# Reshaping a nanobody against a Sodalis phosphotransferase IIB component

The target was the IIB component of a putative cellobiose-specific phosphotransferase transporter from Sodalis, or possibly one domain of it.

Target sequence: MTKILICCISGTTATMLAKKINKLARDQNRDIITSATGQDNFAIAAPLYDAFLIGPHITYKLNYFSSLIPDHKPIKVINGSDYITMNAEKILNDFIAGQTPVS

Starting nanobody: QVQLQESGGGLVQAGGSLRLSCATSTHLSDNYNVAWFRQAPGKEREFVAVLVFSSGGTDYANSVKNRFTISRDNAKNTVYLQMNSLKPEDTAVYYCAAGNSWYGNVRPGRYANWGQGTQVTVSS

Co-folded model of the target and the binder:
Amino acid sequence: MTKILICCISGTTATMLAKKINKLARDQNRDIITSATGQDNFAIAAPLYDAFLIGPHITYKLNYFSSLIPDHKPIKVINGSDYITMNAEKILNDFIAGQTPVS
Amino acid sequence: QVQLQESGGGLVQAGGSLRLSCATSTHLSDNYNVAWFRQAPGKEREFVAVLVFSSGGTDYANSVKNRFTISRDNAKNTVYLQMNSLKPEDTAVYYCAAGNSWYGNVRPGRYANWGQGTQVTVSS
């Protein structure tokens, strides 16, 4: 149901994080699928996804990435500590808690 | 409900500097972004800068890059906009806004909490 794209510099760390999040989502019976990409492929990949997580080291590209997605789709920079420790549980829980209906 | 109050606006000559402050009524967690927008007469409100609380990172509109700096003093619950090398084109009412980190980006409609604005006027 919900397709999440994680973007980091090259995609390597984001791939490992996406795998951890997908395992948690399956274990919790959540309809969430997470994929990863590097920053050079974001524009091509973005149309396929519903929500976006950005690695903290590329925060300065937030305006650019936001311009490539519809206004209603959420995009957030991952907390630096959570990213470094690959705290998939915290990241997934923040996503779930942060979903807010428009209106 | 977060309340925001801007200060520090005024009249300055081109090439000059000003520092705007945005005081928040409470400490803002990593679930917030704080941004500055500006509105010149007869124009739409436009994005200036954003501070992303979750990473501490920043981003800027192309028109202000390398001249403006957004920063935060956590102890004072205050976000600043340092404006250097000011141009007459920077003349506007400047607004700070706080929004959910999932939606708070460059678009004003994504921000739920706004200050009242402070006037910046740059004379040549």

The site combined target strand residues, including L53, I75, K76 and V77, with helical residues such as T59 to N63, S66, D94 and F95. Target loops added D71, H72, P74 and N79. Each chain is numbered sequentially, without an antibody numbering scheme, and every swap refers to the nanobody. All structures and outcomes here were computational predictions, not measurements.

## Mutant 1

S54G+S101A ranked better than the starting design and became the current lead. In CDR2, G54 gave up serine's contacts with target V77 and N79 but kept the backbone hydrogen bond to target G80. In CDR3, A101 rested against target K76 as serine had. Binder Y103 and R107 gained hydrogen bonds to target Q99 and the I69 backbone, respectively, so the pair may have helped by letting the loops resettle.

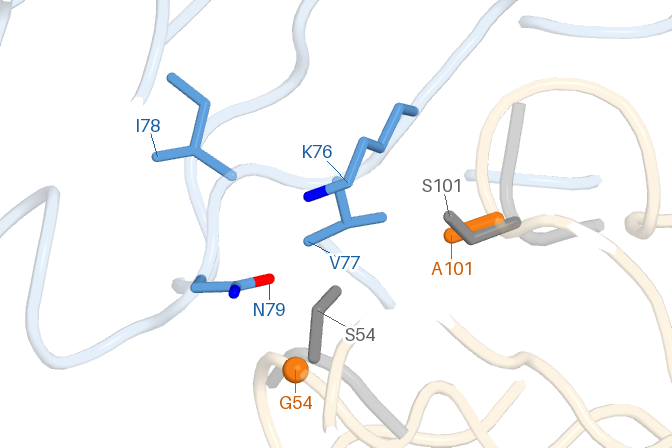
S54G+S101A, with old side chains in gray, new ones in orange and target K76, V77, I78 and N79 in blue. Here and below, any dashes link polar atoms that lie close in one sampled model; the discussion ignores those that don't recur across predictions.

## Mutant 2

T58R+R107S ranked worse than the current lead. Binder R107 had formed a salt bridge with target D71 and hydrogen bonds to the S66 and I69 backbones, whereas serine offered only a hydrogen bond to D71. Binder position 58 stayed peripheral, making the loss of R107 the likelier cause.

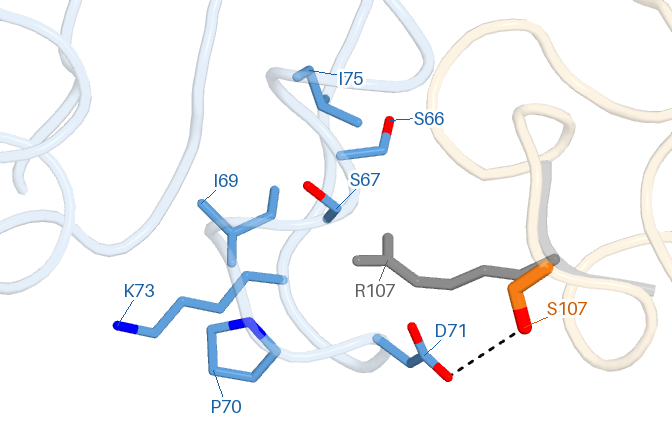
R107S beside target S66, I69 and D71.

## Mutant 3

With T58L+R107Y, the design ranked far worse. No reliable binding pose emerged, so the new contacts were unknown. Tyrosine lacked the charge for a salt bridge to target D71, a plausible cost, although T58L may also have contributed.

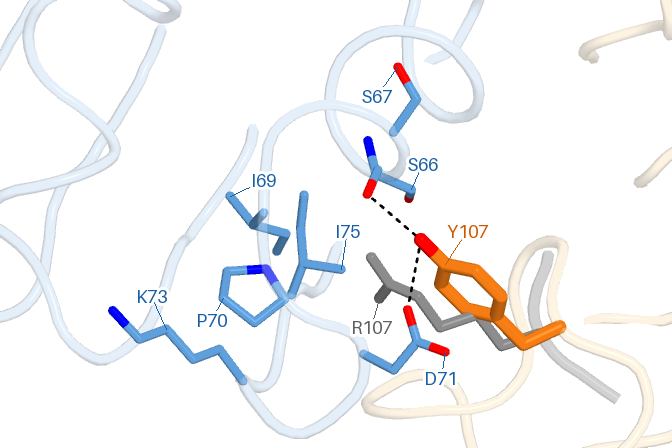
R107Y with target S66, I69 and D71.

## Mutant 4

N100F+R107L also ranked far worse, and the complex could not be modelled with confidence. Binder N100 had made no stable target contact, while R107 had paired with target D71. Leucine could replace neither arginine's charge nor its side-chain hydrogen bonds, which may explain the drop.

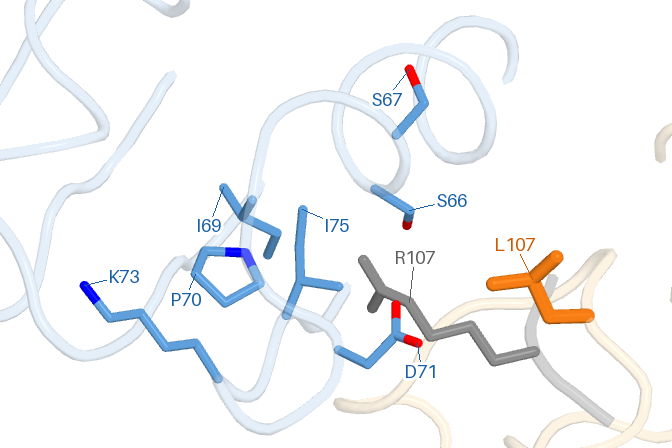
R107L near target S66, I69 and D71.

## Mutant 5

D59S+Y103N ranked better, and both swaps joined the current lead. Binder D59 had hydrogen-bonded to the backbone of target L62 and N63; serine bonded to that of Y60 and N63, a role suited to a small, neutral hydroxyl. N103 lost tyrosine's contacts with target P74 and Q99, and hydrogen bonds from binder W102 to target I75 and from binder R107 to target I69 disappeared. These contact changes did not readily explain the gain.

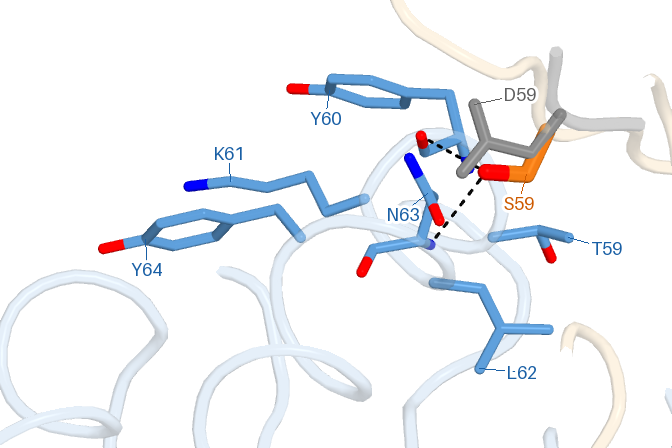
D59S alongside target Y60, L62 and N63.

## Mutant 6

Against this lead, S59L+R107G ranked far worse. Its placement on the target was uncertain. The swaps removed both the hydroxyl facing the target Y60 and N63 backbones and the charge facing target D71, and either loss could have mattered.

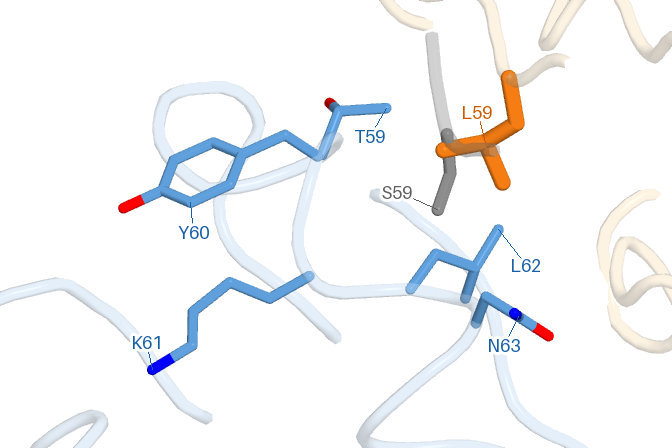
S59L with target residues T59 to N63.

## Mutant 7

G57S+W102F ranked far worse and gave no dependable pose. Binder W102 had lain against target L53, P74, K76 and F95 and hydrogen-bonded to D94. The smaller phenylalanine ring, with no hydrogen-bond donor, may have suited this largely nonpolar patch less well, though replacing G57 could also have disturbed CDR2.

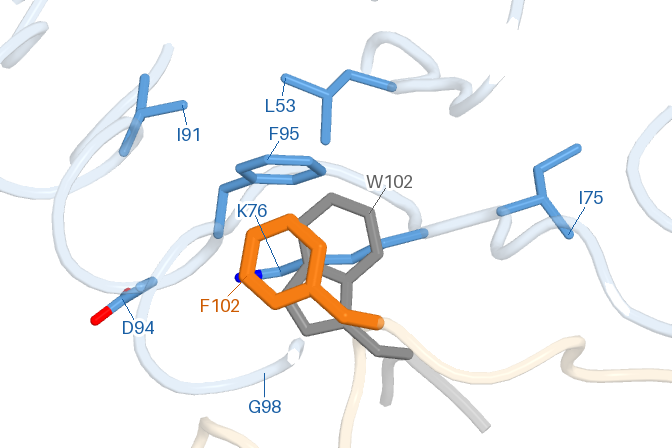
W102F among target L53, K76, D94 and F95.

## Mutant 8

The D30Q+V50L mutant ranked far worse. In CDR1, Q30 grazed target N79, as aspartate had, and also S81. In CDR2, L50 pressed against target L62, which valine had scarcely reached. Closer contact thus brought no benefit, and the contacts left the decline unexplained.

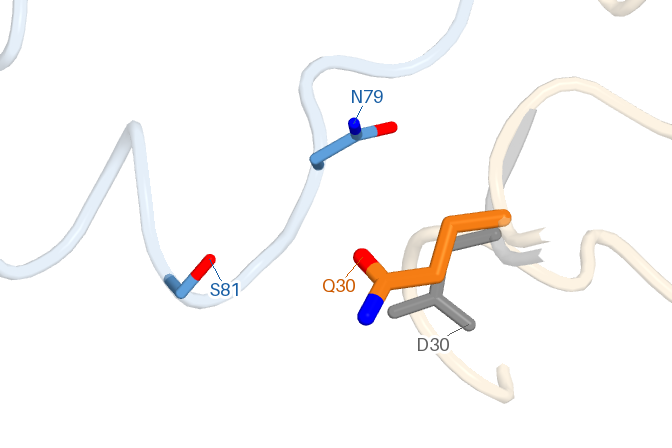
D30Q near target N79 and S81.

## Mutant 9

Combining G57S+S59N produced a design that ranked far worse, with no trustworthy model of the complex. Binder G57 had sat lightly against target T59, and binder S59 had bonded to the neighboring target backbone. Glycine permits backbone shapes that other residues resist, so its loss was one possible cause.

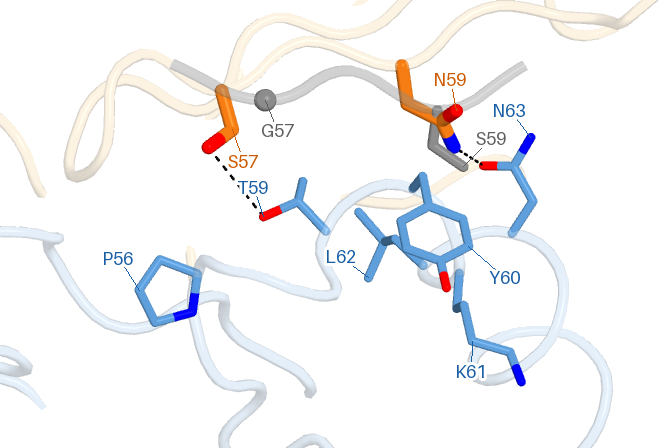
G57S+S59N beside target P56, T59, Y60 and N63.

## Mutant 10

N105V+V106H ranked far worse than the current lead. Binder V105 packed against target L62, which asparagine had only brushed. H106 added a hydrogen bond to target S66 but lost valine's packing against target N63. The bulkier histidine may have fitted this helix poorly, but its effect was not isolated.

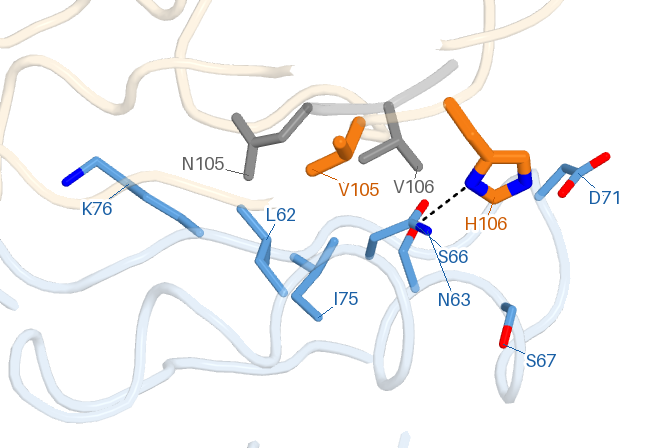
N105V+V106H with target L62, N63, S66 and I75.

## Mutant 11

D30L+R107E ranked far worse and could not be placed reliably. Binder D30 had made only glancing contact with target N79. Glutamate, however, reversed the charge that had paired with target D71, so repulsion between the two acids was a reasonable suspect.

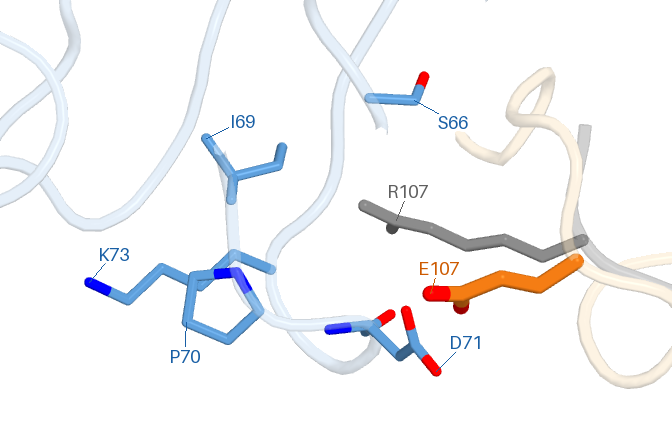
R107E laid onto the earlier design's pose, near target S66 and D71.

## Mutant 12

With V52I+S59D, the nanobody ranked far worse. I52 kept valine's packing against target T59 and V77, and D59 again bonded to the target L62 and N63 backbones. Binder S55, however, lost its hydrogen bond to target T59. Isoleucine's extra carbon may have nudged CDR2 out of position.

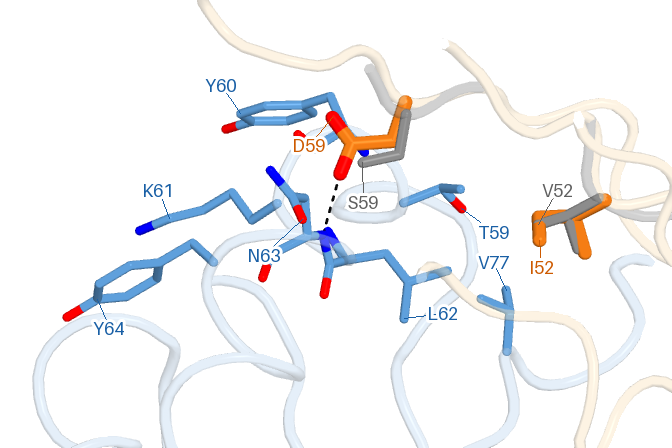
V52I+S59D facing target T59, L62, N63 and V77.

## Mutant 13

G54A+G57A ranked far worse, leaving the binding pose unresolved. Binder G54 had made a backbone hydrogen bond to target G80, and G57 had skimmed target T59. Even methyl groups might have crowded or strained this loop. Since serine had been accommodated at position 54 in the starting design, G57A was the stronger suspect.

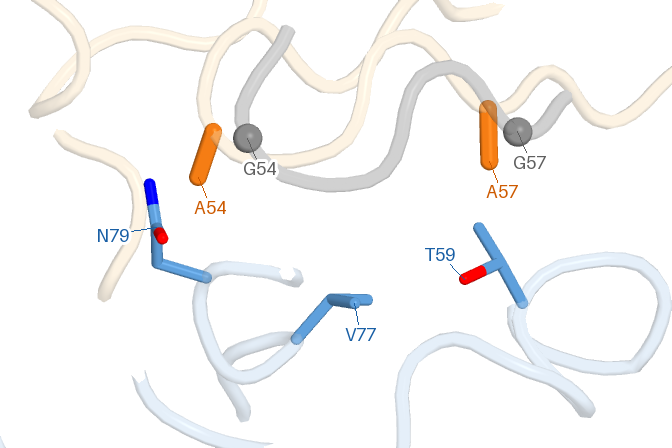
G54A+G57A near target T59, V77 and N79.

## Mutant 14

The pair N105F+R107F ranked far worse and yielded no convincing complex. Binder N105 had lightly touched target L62 and I75. Any nonpolar contact that a ring might have added there apparently failed to offset the loss of R107's bonds to target S66 and D71.

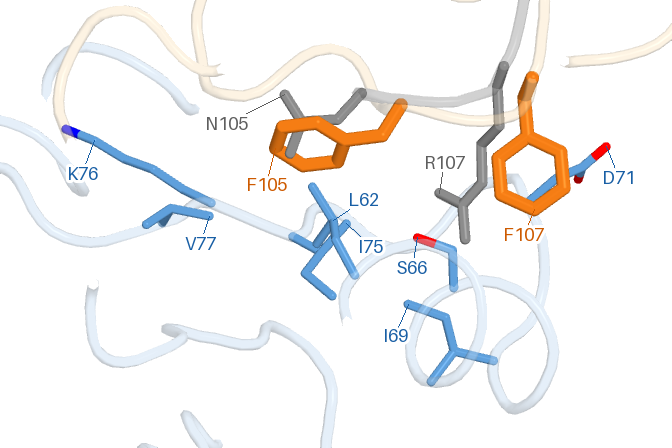
N105F+R107F with target L62, S66, D71 and I75.

## Mutant 15

G57N+R110Q likewise ranked far worse, and its contacts could not be assigned. Binder R110 had hydrogen-bonded to the backbone of target D71, which the shorter, neutral glutamine might not have reached. Because G57 changed too, the importance of R110 remained open.

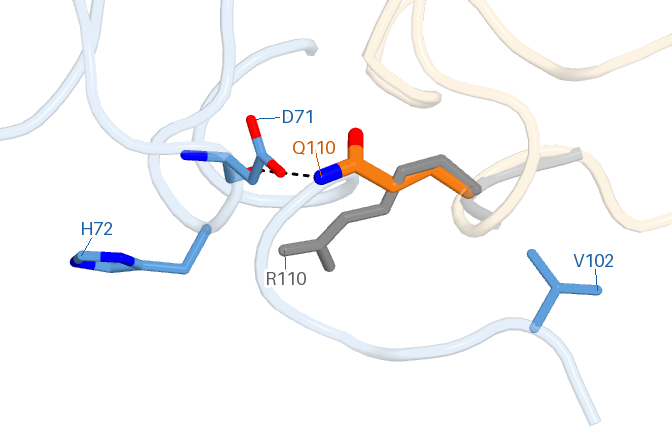
R110Q beside target D71 and H72.

## Mutant 16

T58S+V106T ranked better and was carried forward as the current lead. S58, like threonine, only skirted target T59 and Y60, and T106 retained valine's packing against target N63 and S66. Threonine offered a similar shape with a hydroxyl, perhaps a better match for these polar neighbors, but the unchanged contacts could not show which swap helped.

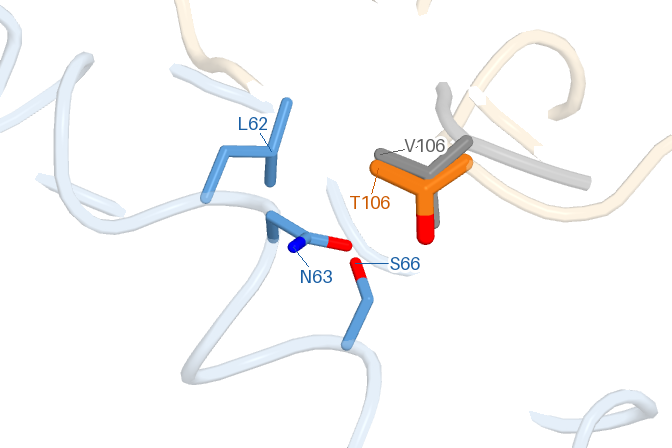
V106T against target L62, N63 and S66.

## Mutant 17

N31D+S59D ranked about level with the current lead and was not kept. D31 brought a negative charge near target D94, which asparagine had hardly touched. D59 bonded to the backbone of target L62 and N63, in place of Y60 and N63. Binder T106 gained a hydrogen bond to target N63 while binder Y60 lost one, and T106 and R107 lost contacts with target S66. Gains and losses may have cancelled. The tolerance of aspartate here also pointed toward V52I as the problem in mutant 12.

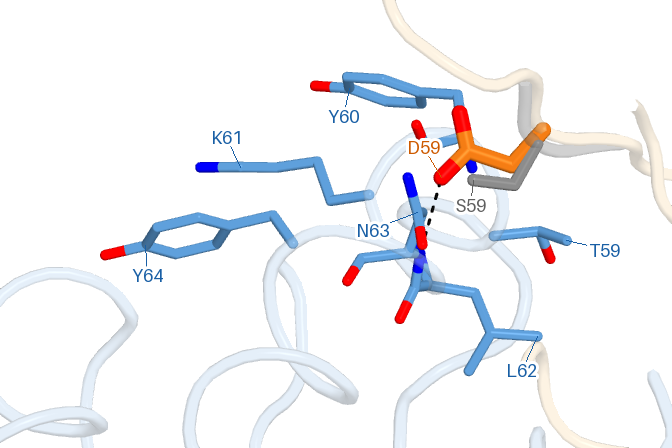
S59D alongside target Y60, K61, L62 and N63.

## Mutant 18

G54Q+G57V ranked far worse, with no credible pose. The glycines had lain by target G80 and T59, respectively. A long side chain at one and a branched one at the other may have obstructed the close approach of CDR2.

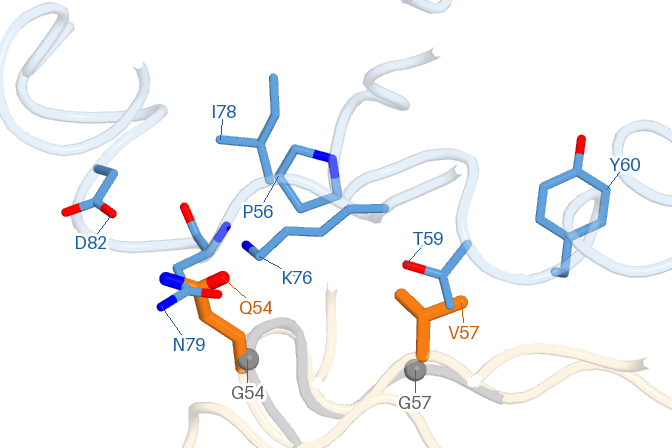
G54Q+G57V laid onto the earlier design's pose, with target P56, T59 and N79.

## Mutant 19

S59R+W102F ranked far worse, and its binding mode was undetermined. Arginine was perhaps too bulky where serine had nestled against target Y60 and L62. Phenylalanine, meanwhile, offered less surface to target L53, P74, I75, K76 and F95 than tryptophan had. The two effects could not be separated.

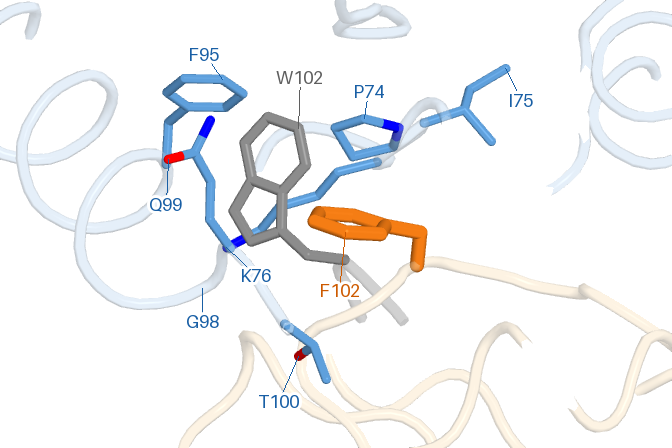
W102F among target P74, I75, K76 and F95.

## The best design and what this target favored

Mutant 16 was the best design overall. It carried S54G+T58S+D59S+S101A+Y103N+V106T, ranked far better than the start and had a confidently predicted interface.

Final nanobody: QVQLQESGGGLVQAGGSLRLSCATSTHLSDNYNVAWFRQAPGKEREFVAVLVFGSGGSSYANSVKNRFTISRDNAKNTVYLQMNSLKPEDTAVYYCAAGNAWNGNTRPGRYANWGQGTQVTVSS

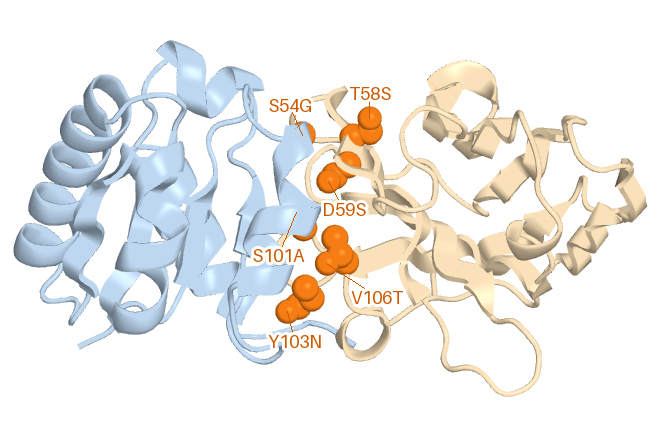
The final complex, with the target in pale blue, the binder in pale orange and side chains that differ from the start as orange spheres.

The predictions favored a large aromatic residue and a positive charge in CDR3. Binder W102 covered target L53, P74, I75, K76 and F95, while R107 paired with target D71 and bonded to the S66 backbone. Around them, a small A101 met target K76, N105 met target I75, a compact, polar T106 met target N63 and S66, and R110 reached the target D71 and H72 backbones.

In CDR2, the predictions favored small side chains: valine at 52 against target T59 and V77, glycines at 54 and 57, serine at 55 bonding to target T59, and serine at 59 bonding to the target backbone, although aspartate could be tolerated there. Binder framework residues F47 and Y60 added contacts with target N63.

The changes to avoid, by these predictions, were replacing R107, shrinking W102 and giving G57 a side chain. Every mutant that did so ranked worse, although each also carried a second swap. Mutants with added bulk at binder positions 50, 52, 54 or 106 fared poorly as well. The modelled gains came from keeping W102 and R107 and making nearby residues smaller or more polar.